Biochemist: The target is an LppA family lipoprotein from Nocardia, with this sequence: MTLREILGVGLIGVLLTLTGTACDLSGKDEMDEHHLARLEERLRSWPSLEDTARRITQAVDDIARAVTARVPDLHFEPSGKPTHGTCSGDFHRNRIGGVEKNVGALFAPGPIPDDVWPEVLADARRIAASYGVTQMELRVDKPGYHDVRFYDNTWNHLFLGHMEATSISGVTGCRVKSSTEPNPPVPPSGR

The starting minibinder is: DSVQYGNYLLKDKDGKYLQAYEKEDGDNISIIILKGDKEYTKTVPKEEFTIDILLDFFEEVKNK

The two are predicted to dock like this:
């Protein structure tokens, strides 16, 4: 017996009472409330923000190394700092502290040559897939200009592109931070 | 305030690189271009956003 099944049955009987007594600003849309509860249940089931950001950061670094291996003149440097933001789409309404994280970008001066791009794309796709980020959208695919997005079904994103210079970046899907607040930490296992 | 989405490095006429990126902003996309210490923003509806709009905005900013 799941909370969702109990809520479904109880909501039919309770709905009449709630419409009369629960006129607060946050809970009055019954269809939105059920949808939101399911979204929040999914968020709680996904890896933490910290674990997700670590994996996405590793993917960005691995893709950058693969690009440099094929285009040695591209030397990637960090640009900008990691940022947090509100979740996208329906997840922005979550009430459990879900956020997205941009792990930062790596930039290298110069483009990826068109004749090398197919091999770079194949490497990046393979690396993204090794992190579970298996879906792909070519956002720009024309001479001198390429931009690809890799994503998964939990809205993690990896970006690789060049127009005048080459950039690699990643954004986590909506995730909830680990429940521990800062106390003197004693985490002996690697996180 | 949403995270950055997409990251671009575009060259102006003098060969200097300017950074551009996009962010969700409700039903809109905000395009941000960094030039020196300044930040320029153009906001368009999500359904109207294209990379060409970003490139047109970049052309405007690089002349500022």
């Amino acid at each position: 017996m799941t909370l969702r099944e109990i809520l479904g049955v109880g909501l039919i009987g309770v709905l009449l009472t709630l419409t009369g007594t629960a006129c607060d600003l946050s809970g009055k849309d019954e269809m939105d409330e059920h949808h939101l509860a399911r979204l929040e249940e999914r968020l709680r089931s996904w890896p933490s923000l910290e674990d997700t950001a670590r994996r996405i950061t590793q993917a960005v670094d691995d893709i950058a190394r693969a690009v440099t291996a094929r285009v040695p003149d591209l030397h990637f440097e960090p640009s900008g700092k990691p940022t947090h933001g509100t979740c996208s789409g329906d997840f922005h309404r979550n009430r459990i502290g879900g956020v997205e994280k941009n792990v930062g970008a790596l930039f290298a001066p110069g483009p990826i040559p068109d004749d090398v791009w197919p091999e770079v794309l194949a490497d990046a796709r393979r690396i993204a897939a090794s992190y579970g980020v298996t879906q792909m959208e070519l956002r720009v695919d024309k001479p001198g200009y390429h931009d690809v997005r890799f994503y998964d079904n939990t809205w993690n994103h990896l970006f690789l592109g060049h127009m005048e210079a080459t950039s690699i970046s990643g954004v986590t899907g909506c995730r909830v931070k680990s429940s521990t607040e800062p106390n003197p930490p004693v985490p002996p296992s690697g996180r | 305030d949403s995270v950055q989405y997409g990251n671009y490095l575009l060259k102006d006429k003098d060969g200097k690189y300017l950074q551009a990126y996009e962010k969700e902003d409700g039903d809109n996309i905000s395009i941000i271009i960094l030039k020196g210490d300044k930040e320029y923003t153009k906001t368009v509806p999500k359904e109207e956003f294209t990379i060409d709009i970003l490139l047109d905005f970049f052309e405007e900013v690089k002349n500022k």

Structural biologist: All structures and binding effects here are computed, not measured, and may be mistaken.

Biochemist: What do the binder mutations V3M, in a loop, and L9Q, in strand 1, do?

Structural biologist: Predicted affinity decreases. V3 rests against target E100, K101, N102 and V171, and L9 against target F107 and A165. The variant cannot be placed reliably, but polar glutamine may suit that second, hydrophobic patch poorly.

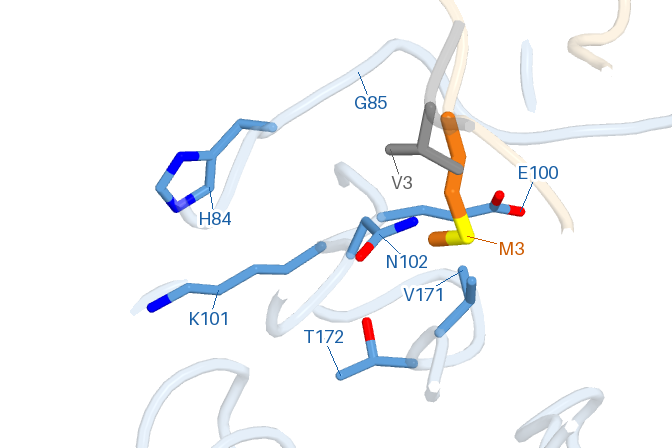
V3M overlaid on the earlier pose near target N102 and V171, with the old side chain gray, the new orange and target residues blue. The close-ups each come from a single predicted structure, whose polar contacts are dashed; a bond that most other predictions lack is treated as absent in the text.

Biochemist: What about L9N with D52E, in the helix?

Structural biologist: This step is predicted to be deleterious. D52 only grazes target K142, while L9 again gives way to a polar residue beside target F107. The new contacts are uncertain.

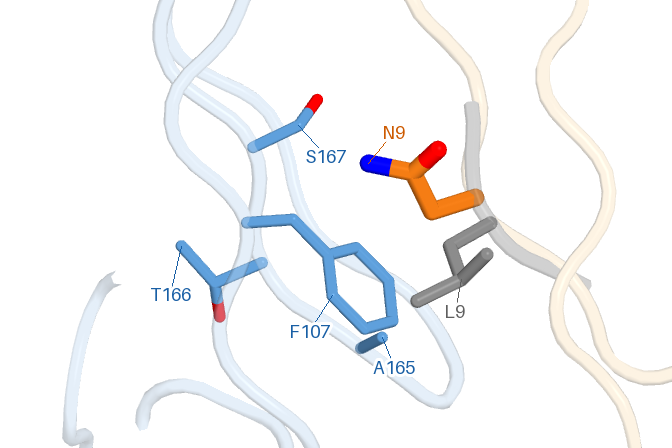
L9N beside target F107 and A165.

Biochemist: And Y17W with E24K, in strand 2?

Structural biologist: Predicted affinity increases greatly, making this the running best. W17 gives up tyrosine's hydrogen bond to the target E164 backbone, but its larger ring covers target P109 as well as E164 and A165. K24 hydrogen-bonds to target S88, as E24 does. Either mutation could be responsible.

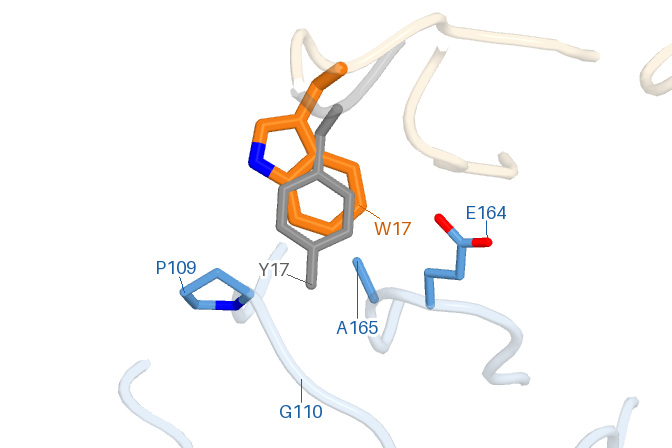
Y17W beside target P109, E164 and A165.

Biochemist: How do N7I and Y8W fare in strand 1?

Structural biologist: The calculation disfavors them. Position 7 loses contact with target A105. W8 stays against target M163 but trades a hydrogen bond to target R139 for packing against D147, perhaps a poor exchange among charged groups.

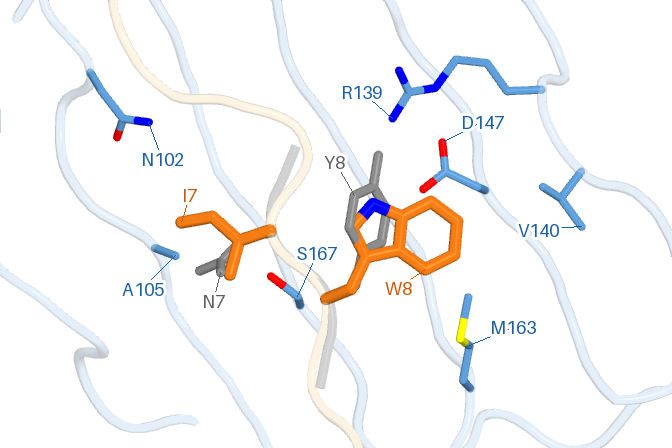
N7I and Y8W near target A105, R139, D147 and M163.

Biochemist: Further along that strand, L9V with K11Y?

Structural biologist: The variant is predicted to bind much more weakly. V9 touches target F107 and A165, and Y11 lies against target E164, but binder W17 loses its packing with target P109, E164 and A165. Dislodging that tryptophan may be the cost.

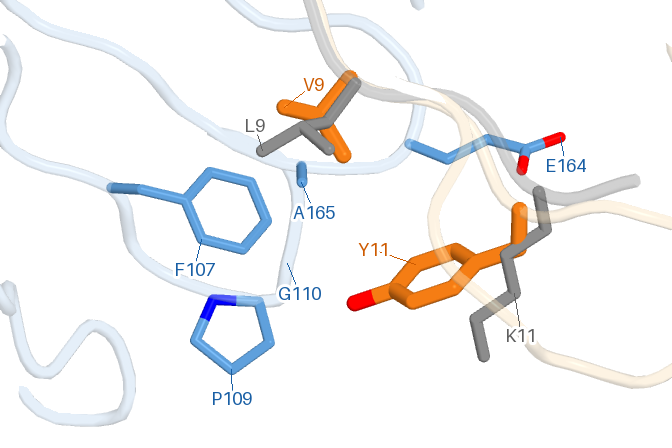
L9V and K11Y near target F107, E164 and A165.

Biochemist: What happens with G6Q and L9F, also in strand 1?

Structural biologist: They are predicted to be beneficial and are carried forward. Where glycine offers almost nothing, Q6 hydrogen-bonds to target D147, S169 and the S167 backbone, and leans on F159. F9 spreads across target F107, A165 and S167, with a backbone hydrogen bond to E164. Both plausibly fill unused space.

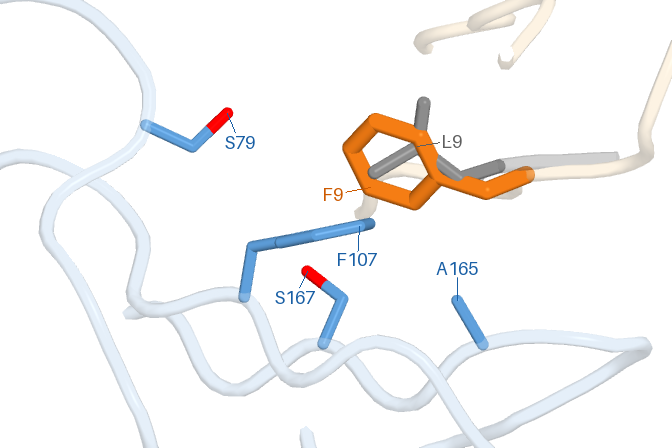
L9F beside target F107, A165 and S167.

Biochemist: In the helix, I51F with F58L?

Structural biologist: Predicted affinity decreases. Position 51 loses target K142, and although L58 still touches target M163, binder L10 and L54 no longer do. The hydrophobic cluster around that methionine may be sensitive to shape.

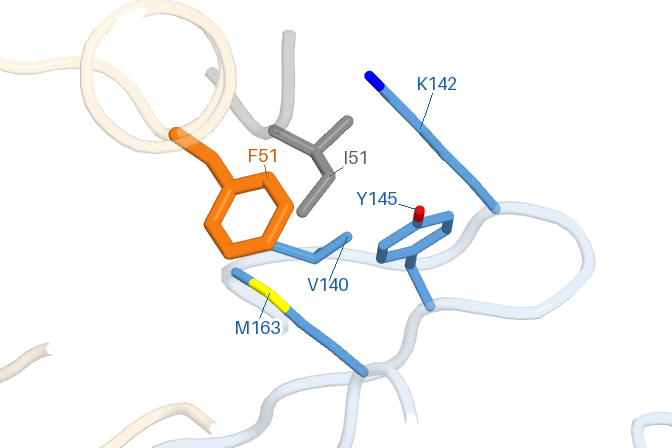
I51F among target V140, K142, Y145 and M163.

Biochemist: What about Q6E with E22Q, in strand 2?

Structural biologist: They are strongly disfavored by the calculation, and no dependable pose emerges. E22Q removes the charge behind a salt bridge to target R139, while Q6E could put a repelling charge beside target D147.

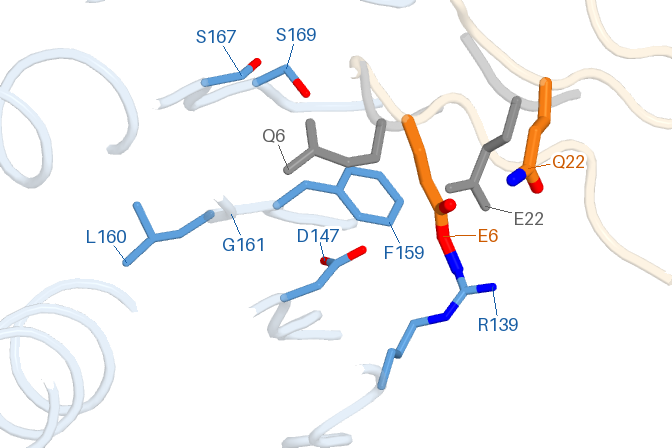
Q6E and E22Q near target R139, D147 and S169.

Biochemist: And Q6L with N7Y?

Structural biologist: This step is predicted to be highly deleterious. Leucine cannot form glutamine's side-chain hydrogen bonds and merely brushes target S169. Y7 gains a backbone hydrogen bond to target S167, apparently too little to compensate.

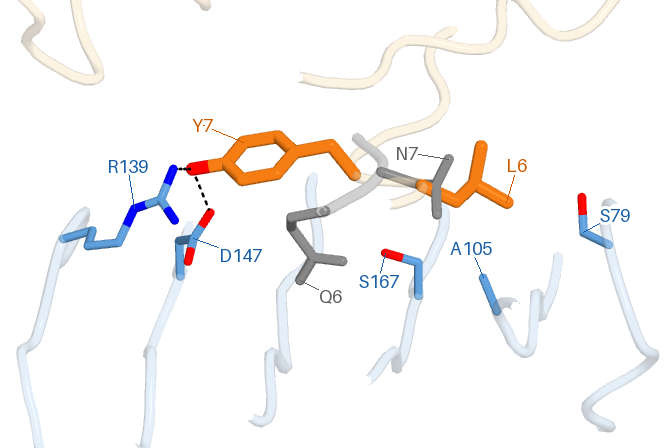
Q6L and N7Y near target D147 and S167, with the old binder overlaid on the new pose.

Biochemist: How about Y8H with the helix mutation L55I?

Structural biologist: The variant is predicted to bind more tightly and becomes the running best. H8 keeps target M163 but drops the hydrogen bond to R139, and I55, like leucine, touches target Y145 and M163. Elsewhere, binder K24 gains hydrogen bonds to target T86 and S88, while Q6 loses its bond to target D147. These mixed changes don't clearly explain the gain.

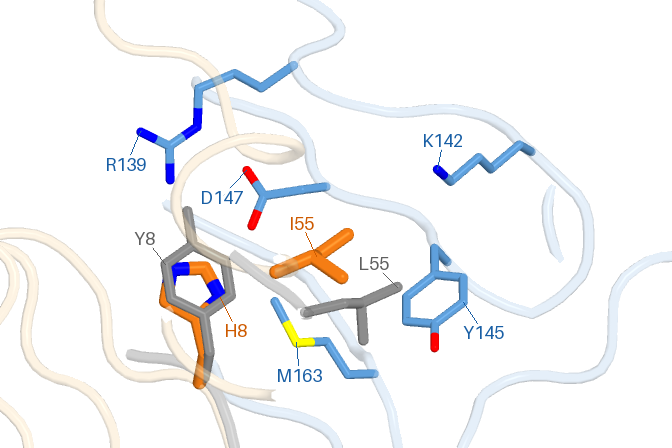
L55I and Y8H near target R139, Y145 and M163.

Biochemist: What does N7Y do alongside I51V?

Structural biologist: Predicted affinity decreases sharply. The shorter V51 keeps target V140 but loses R139 and D147. Y7 hardly reaches the target, and its neighbor Q6 loses hydrogen bonds to target S167.

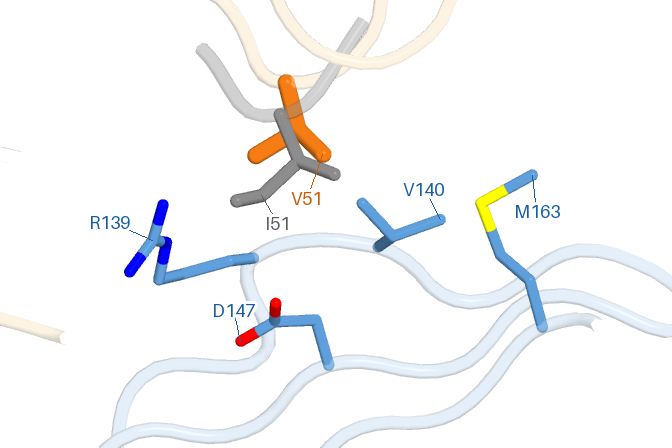
I51V beside target R139, V140 and D147.

Biochemist: And I51V with Y5E, in strand 1?

Structural biologist: That is predicted to be neutral, so the running best stands. E5 retains tyrosine's packing against target F159 and V171, and V51 touches target R139 and V140. Valine seems tolerable, which points toward N7Y in the previous step.

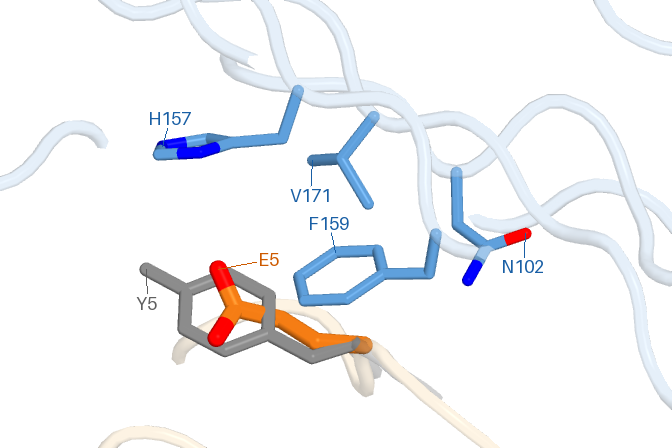
Y5E beside target F159 and V171.

Biochemist: What about E22L with I51Q?

Structural biologist: Much weaker binding is predicted, with no trustworthy placement. Leucine cannot form the salt bridge to target R139, and glutamine puts a polar group where isoleucine meets target V140. Either could matter.

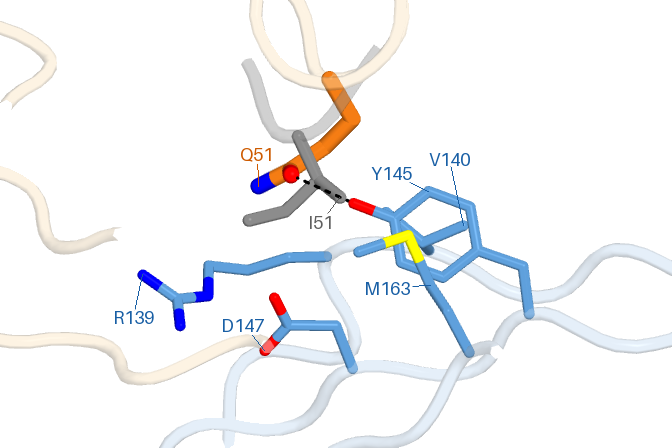
I51Q near target R139, V140 and D147.

Biochemist: And N7Y with T43V, in strand 4?

Structural biologist: The calculation strongly disfavors them. Position 43 has no lasting target contact either way. Y7 gains a hydrogen bond to target N102 and packing against A105 and S169, yet binder Q6 again loses its bonds to target S167. A bulky ring here may disturb its neighbor.

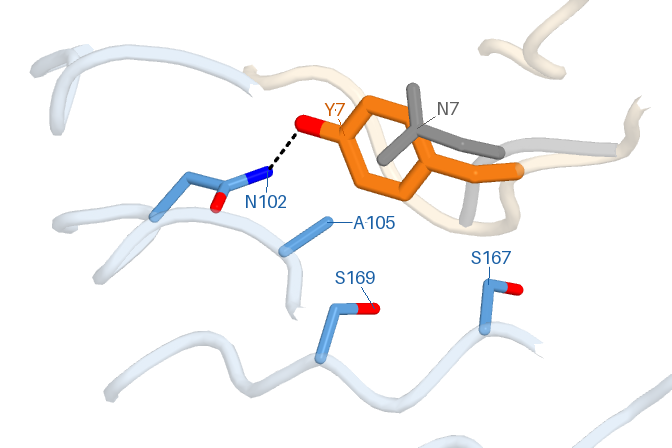
N7Y among target N102, A105, S167 and S169.

Biochemist: How do I51W and E59F fare in the helix?

Structural biologist: They are predicted to be deleterious. W51 exchanges target R139 for M163, and position 59 still only skims target Y145. Binder K24 loses a salt bridge to target E100, so the added bulk may shift the binder.

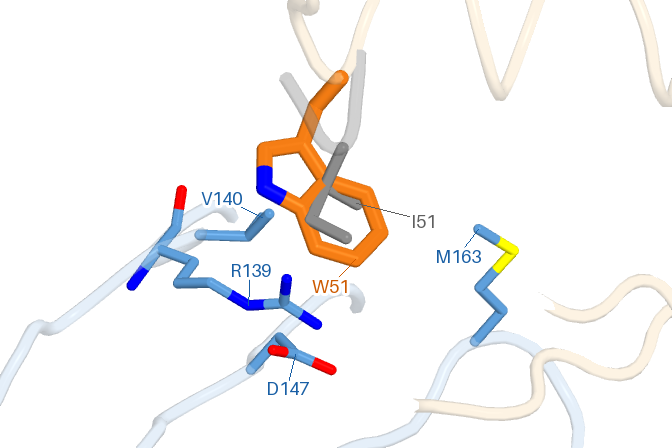
I51W among target R139, V140, D147 and M163.

Biochemist: What about K11R with the helix mutation L54F?

Structural biologist: Predicted affinity decreases greatly. R11 keeps the backbone hydrogen bond to target E164, and F54 stays against target M163. However, binder Y5 and Q6 lose hydrogen bonds to target S169 and S167 respectively, suggesting that strand 1 sits differently.

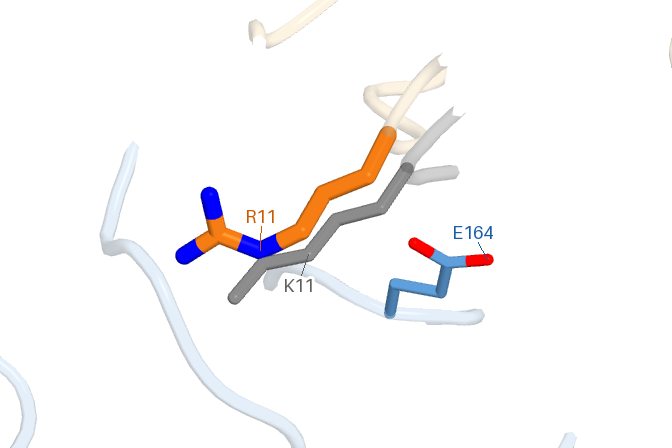
K11R beside target E164.

Biochemist: In the opening loop, D1G with V3M?

Structural biologist: Predicted affinity is about unchanged, and neither is kept. Position 1 remains peripheral, while M3 adds contacts with target H84, G85, E100 and K101 to no evident benefit. This hints that L9Q is the liability in the first step, though the background differs.

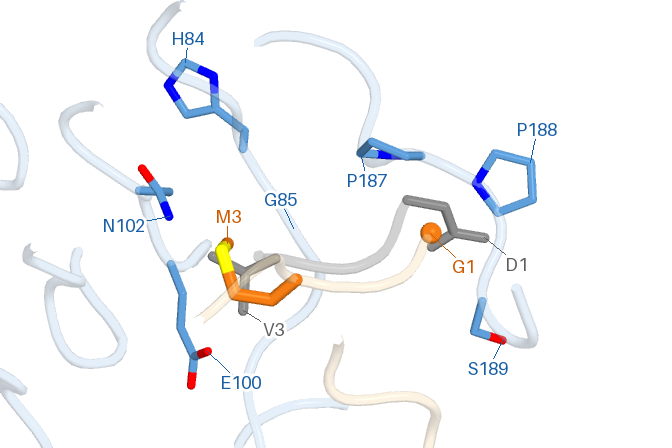
V3M and D1G near target H84, G85, E100 and N102.

Biochemist: And Q6H with E22I?

Structural biologist: The variant is predicted to bind far more weakly, and its pose is unresolved. Isoleucine cannot pair with the charge of target R139, and histidine may not reproduce glutamine's hydrogen bonds to target S167 and S169.

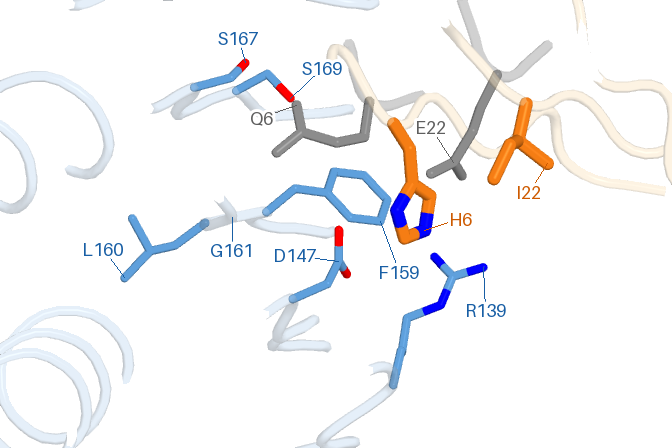
Q6H and E22I near target R139, S167 and S169.

Biochemist: Which design comes out best overall?

Structural biologist: The one carrying G6Q, Y8H, L9F, Y17W, E24K and L55I, which has a confidently modelled interface and is predicted to bind far more tightly than the start. Its sequence is: DSVQYQNHFLKDKDGKWLQAYEKKDGDNISIIILKGDKEYTKTVPKEEFTIDILIDFFEEVKNK

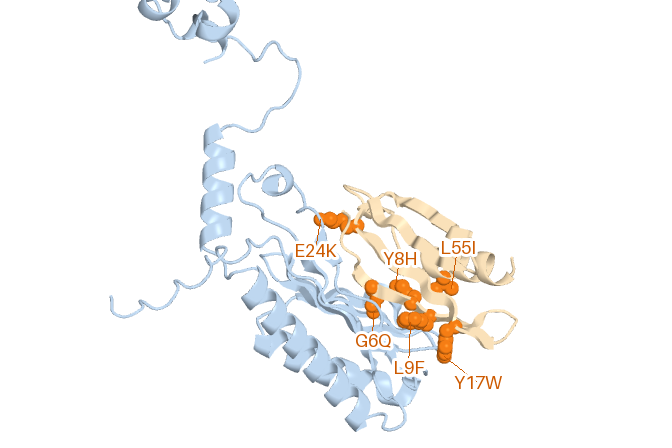
The final complex, with the target pale blue, the binder pale orange and side chains that differ from the start as orange spheres.

Biochemist: So what does this target want from a binder?

Structural biologist: The predictions favor a first strand held by hydrogen bonds, with glutamine at binder position 6 reaching target S167 and S169. They favor aromatics at 9 and 17 over target F107, P109 and A165, glutamate at 22 opposite target R139, and lysine at 24 near target S88 and E100. Binder H8, L10, L54, I55 and F58 surround target M163, while a compact branched side chain at 51 suits target V140.

They disfavor variants with polar amides at 9, tyrosine or isoleucine at 7, aromatics at 51, or replacements for Q6 or E22. Because the mutations come in pairs, each of these single-position preferences remains an inference.